Scientist: The target is a DnaA N-terminal domain-containing protein from Bacillaceae: MKEHHLWGQVKTKLAQKLPGPSFDTWFASTAVTVDEDWLIIECLNEIQCEWLQTTYGGLISETVREVFGRNMRIFVSVHGERQKIEKRLEQRYGAPMTFRQYITRLEQQMDELEKRIDQYARIIDELLASRPIH

The starting minibinder is: MSKIEVSEEEAEEALEVILDVLNQFSKNPDAPKSKTTKEKLKNAFKKIVESDLKLDDKIFEKYSKDLSPRQKRLFKKILDLAKKFRELRNQ

Structure prediction before any mutation:
């Protein structure tokens, strides 16, 4: 696929920006899948996944933009974990779940939680503002 | 010494539960449909509100160091909400 070639170029640039041991530890084993504007980076384990998301998140985003020529939305996961969740959801709902549906559902969950928190905060602020204080 | 229903140790354990739930919501599409996950969040939040654990910057930094920027924002909002509940209950 054309996208696997582009990820090879990203890894080449990362190898130039990082000490050799760092690149070998965190990036050499990674693989990707591209779905429109999403770049899905698959790691071997949770420690690698967390490190890519936190310590190297900015560097990855910048380097990806340089090579792909556009901003990509980045999702990092342990190899196989996403597929296990998708399979379980497919069995529960009786229909195949695409990666886009999976990511959209996760985004909606976080958005809904945030909206609920903001709603409760506003209600309490109104209650505090309307009550007598002595 | 004031009377407290929830110890500081229990409140810190409840913070860990909050973090676990945030992690589940960010990785598992089924998390919002789980009554157990929702009940865990509700009970943990109640424990934090009912404790006298100081929800200051030190506690925030201690528990948020490994969170993504979005998770940090949500965690901060949750702590601020707990403070608002405490303020309301003290009136």
């Amino acid at each position: 696929m054309k996208e696997h070639h582009l990820w090879g170029q990203v890894k080449t640039k990362l190898a130039q920006k990082l000490p050799g041991p760092s690149f070998d530890t965190w990036f050499a084993s990674t693989a990707v899948t591209v779905d429109e504007d999403w770049l899905i980076i698959e790691c071997l384990n949770e420690i690698q996944c967390e490190w890519l998301q936190t310590t190297y998140g900015g560097l990855i985003s910048e380097t990806v933009r340089e090579v792909f020529g556009r901003n990509m939305r980045i999702f990092v996961s342990v190899h196989g974990e996403r597929q296990k969740i998708e399979k379980r959801l497919e069995q529960r709902y009786g229909a195949p779940m695409t990666f886009r549906q999976y990511i959209t559902r996760l985004e909606q969950q976080m958005d809904e939680l945030e909206k609920r928190i903001d709603q409760y905060a506003r209600i309490i602020d109104e209650l505090l503002a309307s009550r007598p204080i002595h | 010494m004031s009377k407290i229903e929830v110890s500081e140790e229990e409140a810190e354990e409840a913070l860990e539960v909050i973090l676990d739930v945030l992690n589940q919501f960010s990785k598992n599409p089924d998390a919002p449909k789980s009554k157990t996950t929702k009940e865990k969040l509700k009970n943990a939040f109640k424990k934090i509100v009912e404790s006298d654990l100081k929800l200051d910057d030190k506690i925030f930094e201690k528990y948020s160091k490994d969170l993504s920027p979005r998770q940090k924002r949500l965690f901060k909002k949750i702590l601020d909400l707990a403070k608002k509940f405490r303020e309301l209950r003290n009136q």

Colleague: Every structure and change in binding here is computed, and none is measured.

Scientist: The first mutation is L81K. In binder helix 4, L81 rests against target Y120 and A121. What happens?

Colleague: Predicted binding is much weaker, and the variant has no reliable placement on the target. A charged lysine probably suits that nonpolar patch poorly.

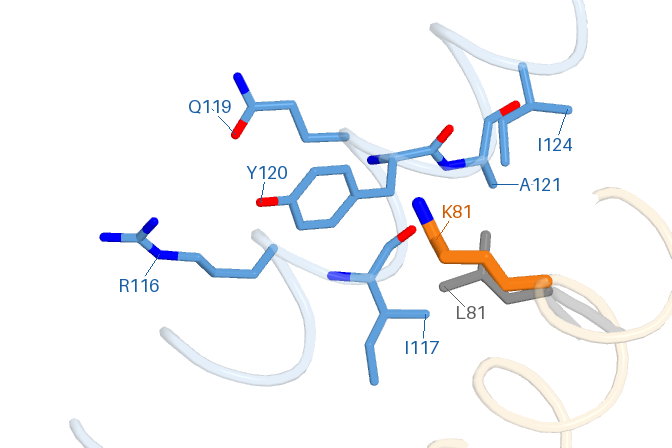
L81K overlaid on the earlier pose near target Y120 and A121, with the old side chain gray, the new one orange and target residues blue. Only one of the repeated predictions is pictured each time, with dashes for its possible hydrogen bonds; only those that persist from model to model count as bonds in the text.

Scientist: In the same helix, L74 touches target M110 and E114. What about L74W?

Colleague: It is predicted to bind far worse, with no trustworthy bound structure. Tryptophan is still hydrophobic, so its bulk may be the problem.

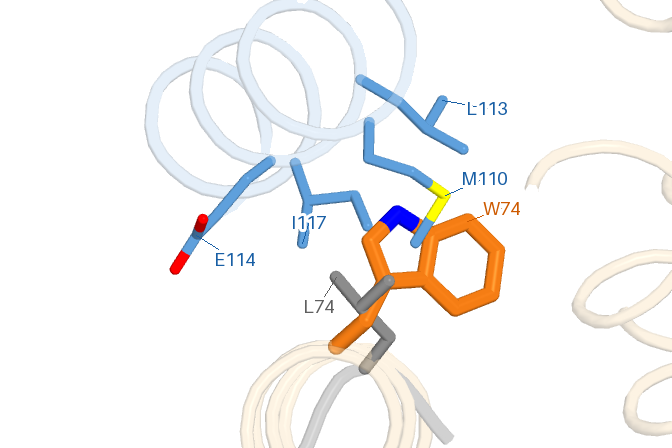
L74W beside target M110, L113 and E114.

Scientist: Next come L22A, D30N, K33R and L88Q together. L22 in helix 1 grazes target M110 and L113. In a loop, D30 pairs with target R88, and K33 hydrogen-bonds to Y93. L88 in helix 4 meets target I124, L127, L128 and R131.

Colleague: They are predicted to weaken binding greatly, leaving the pose uncertain. Losing leucine packing or the salt bridge could matter, but no mutation is isolated.

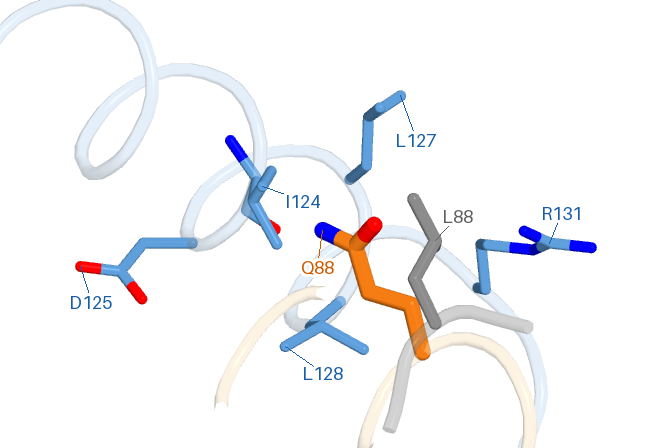
L88Q overlaid on the earlier pose near target I124, L127, L128 and R131.

Scientist: And F25H? In helix 1, F25 makes a backbone hydrogen bond with target Q109.

Colleague: Predicted binding is far weaker, with no dependable pose. Histidine could keep a backbone bond, so that contact doesn't explain it. Perhaps the position needs a nonpolar side chain.

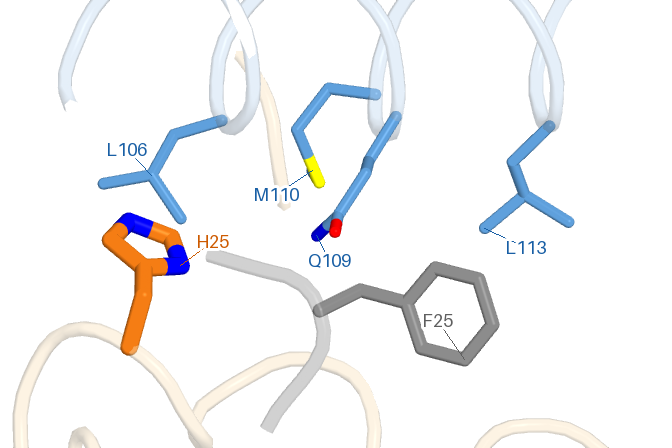
F25H overlaid on the earlier pose near target Q109 and L113.

Scientist: Q91, at the binder's C-terminus, brushes target L128, R131 and I133. How does Q91L fare?

Colleague: It is predicted to bind worse and cannot be placed reliably. Such faint contacts offer no clear reason.

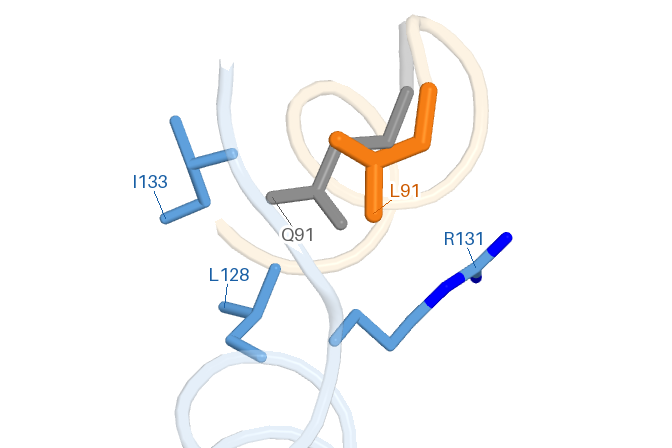
Q91L overlaid on the earlier pose near target L128, R131 and I133.

Scientist: K27 in helix 1 forms a salt bridge with target E46 and a backbone hydrogen bond with Y102. What does K27A do?

Colleague: Predicted binding is about the same, so the start remains the running best. Alanine keeps the backbone bond, while the bridge goes, as does binder P29's contact with target L89. The bridge seems dispensable.

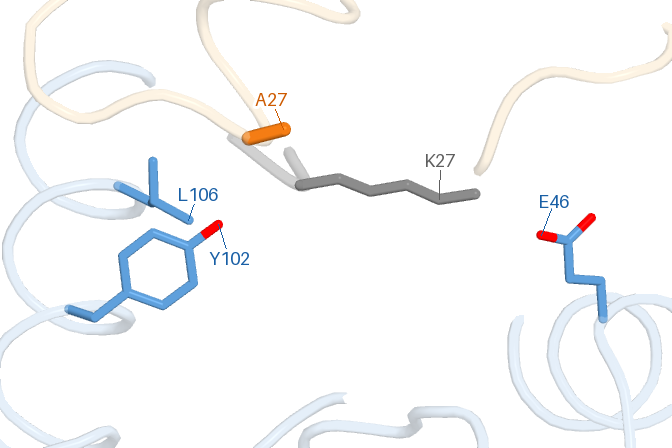
K27A beside target E46 and Y102.

Scientist: Now F25Y, S26E, K33V and R73K. F25 and K33 bond to target Q109 and Y93, respectively. S26 in helix 1 skims target L106 and M110, and R73 in helix 4 pairs with target E114.

Colleague: This variant is predicted to bind much worse, without a credible pose. Adding a hydroxyl and a charge near hydrophobic residues may be costly, though the effects can't be separated.

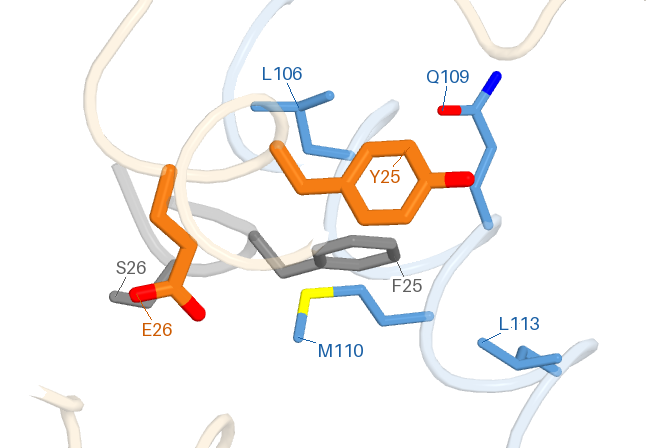
F25Y and S26E near target L106, Q109, M110 and L113.

Scientist: What about D30N, D66S, R70Y and R73K? D30 and R73 pair with target R88 and E114, respectively, while loop residue D66 has no lasting contact. R70 in helix 4 touches target M110 and bridges to D111 and E114.

Colleague: Predicted binding is far weaker, and the new contacts are uncertain. Removing complementary charges at binder positions 30 and 70 is one possible cause.

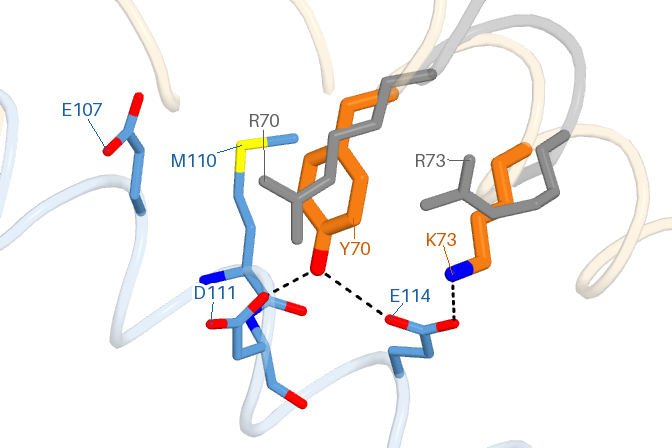
R70Y and R73K near target M110, D111 and E114.

Scientist: And D66N alone, at that loop position without a steady partner?

Colleague: It is predicted to strengthen binding and becomes the running best. N66 lightly touches target E50, T54 and T55. A neutral amide may relieve repulsion from E50.

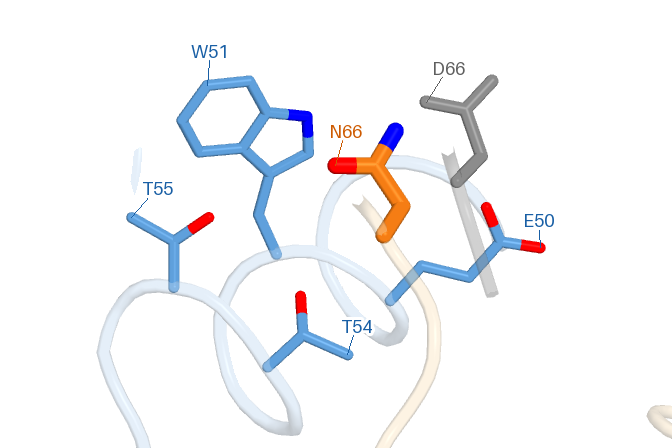
D66N beside target E50, T54 and T55.

Scientist: What if N66S then replaces that lightly touching asparagine?

Colleague: Predicted binding is essentially unchanged, and N66 stays. Serine brushes target E50 and T54, suggesting that losing the charge matters more than gaining an amide. D66S is therefore unlikely to explain the earlier combination's result.

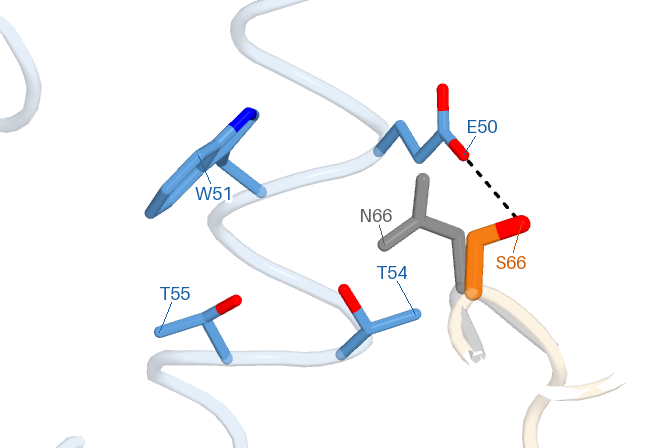
N66S beside target E50 and T54.

Scientist: K84 in helix 4 lies against target A121, I124 and D125, forming a salt bridge with the last. How about K84R?

Colleague: The variant is predicted to bind worse. Arginine keeps the same contacts, so they don't account for the difference.

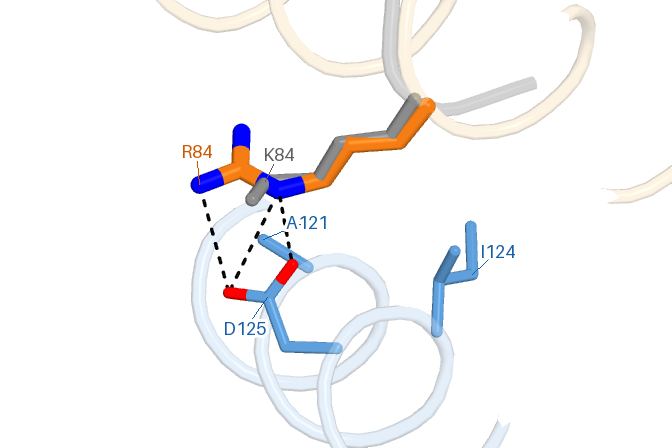
K84R beside target A121, I124 and D125.

Scientist: In the running best, F25 touches target L113 as well as bonding to Q109. What does F25D do?

Colleague: It is predicted to weaken binding sharply, and no convincing pose emerges. As with histidine, a polar group probably sits poorly against that leucine, and aspartate adds a charge.

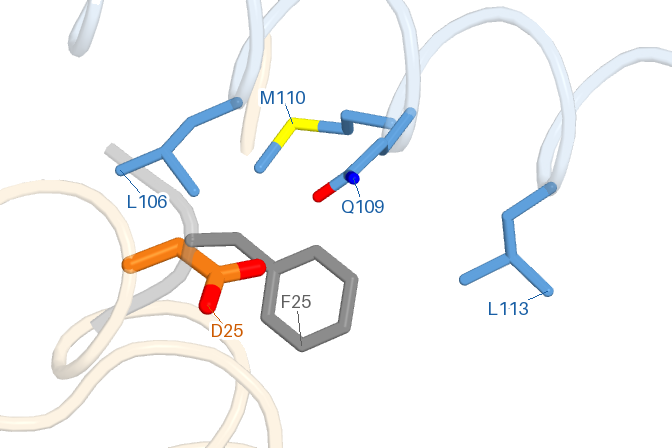
F25D near target Q109, M110 and L113.

Scientist: Loop residue P29 nestles among target L89, Y102, R105 and L106. And P29H?

Colleague: Predicted binding is much weaker, with the placement unresolved. Proline's compact ring may both fit this spot and stiffen the loop in a way histidine cannot.

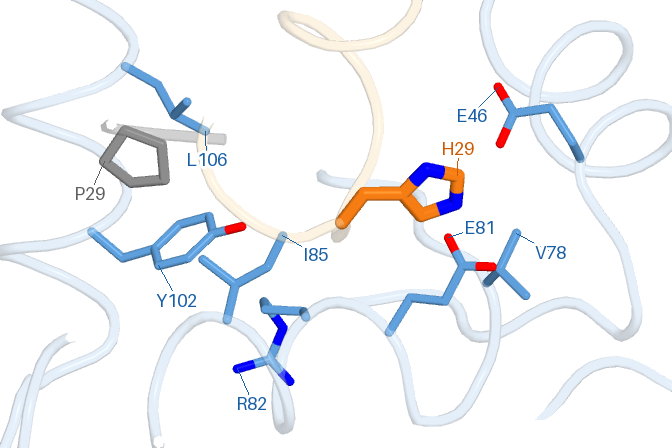
P29H overlaid on the earlier pose near target I85, Y102 and L106.

Scientist: Its neighbour D30 now touches target L89 and pairs with R92. What happens with D30E?

Colleague: Predicted binding is stronger, making this the running best. E30 lies against target I85, R88 and L89 and bridges to R88, while binder Q91 gains contact with target L128. The extra methylene probably adds reach and packing while preserving the charge.

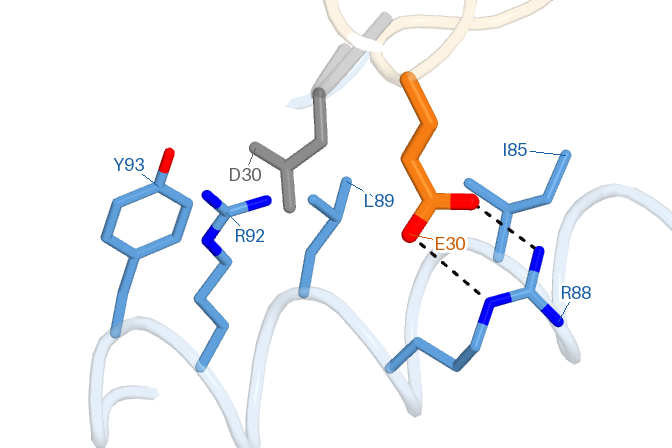
D30E among target I85, R88, L89 and R92.

Scientist: Next are F25M, N28D, P32M and R70K. F25 meets target Q109 and L113. In the loop, N28 touches target I85 and has a backbone bond with Q109, which P32 also touches. R70 contacts target M110, D111 and E114.

Colleague: The combination is predicted to bind better and becomes the running best. M25 lies along target Q109, M110 and L113, and D28 adds a salt bridge to target R88. Both keep their backbone bonds with Q109, and binder A31 and M32 gain their own. K70 keeps target M110 and the D111 bridge but loses E114. Binder E30 leaves target I85 and gains bonds to R92 and Y93. Flexible nonpolar packing and charge pairing may both help, but no single mutation can take the credit.

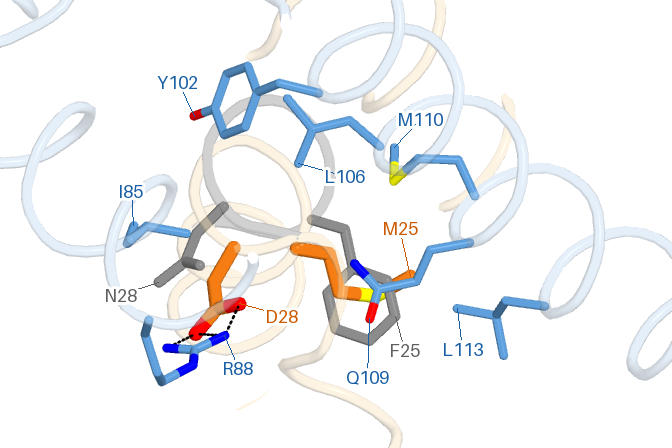
F25M and N28D near target I85, R88, Q109 and L113.

Scientist: D28 now engages target I85, R88 and Q109. What about D28G?

Colleague: Predicted binding is far weaker. Glycine keeps only the backbone bond with Q109. Binder K27, P29 and E30 lose their links to target E46, L89 and R88, respectively, although E30 gains packing against Y93. Removing the side chain probably costs direct contacts and loosens the loop too.

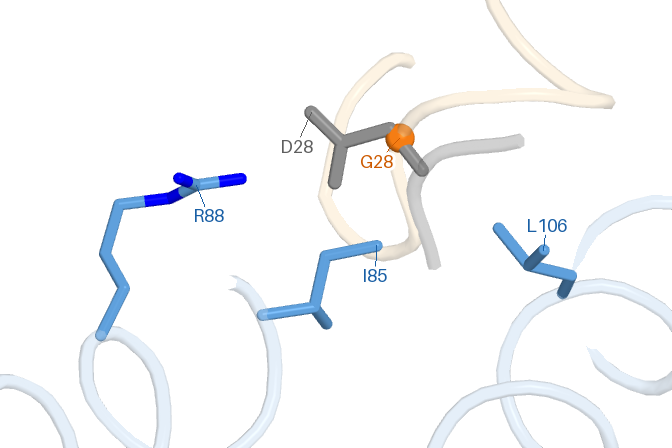
D28G near target I85, R88 and L106.

Scientist: Which design is best overall?

Colleague: The one carrying F25M, N28D, D30E, P32M, D66N and R70K, which is predicted to bind far better than the start: MSKIEVSEEEAEEALEVILDVLNQMSKDPEAMKSKTTKEKLKNAFKKIVESDLKLDDKIFEKYSKNLSPKQKRLFKKILDLAKKFRELRNQ

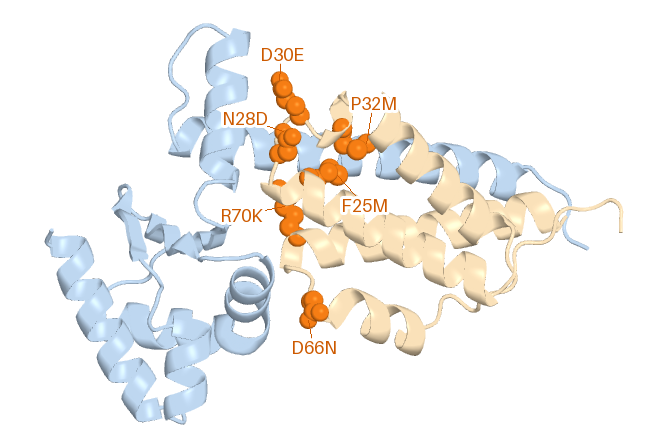
The final complex, with the target pale blue, the binder pale orange and side chains that differ from the start as orange spheres.

Scientist: So what does this target want from a binder?

Colleague: Around the end of binder helix 1, the predictions favor nonpolar methionine or phenylalanine at 25, proline at 29, and acidic residues at 28 and 30 facing target R88 and R92, with backbone bonds to target Q109.

Along helix 4, they favor leucines at 74 and 81, and probably 88, against the target's hydrophobic stripe from M110 to L128. Basic residues at binder positions 70, 73, 77 and 84 line up with target D111, E114, D118 and D125, with lysine preferred to arginine at 84. A neutral polar residue suits position 66.

They disfavor histidine or aspartate at 25, glycine at 28, bulky rings at 29 or 74, negative charge at 66, lysine at 81 and leucine at 91.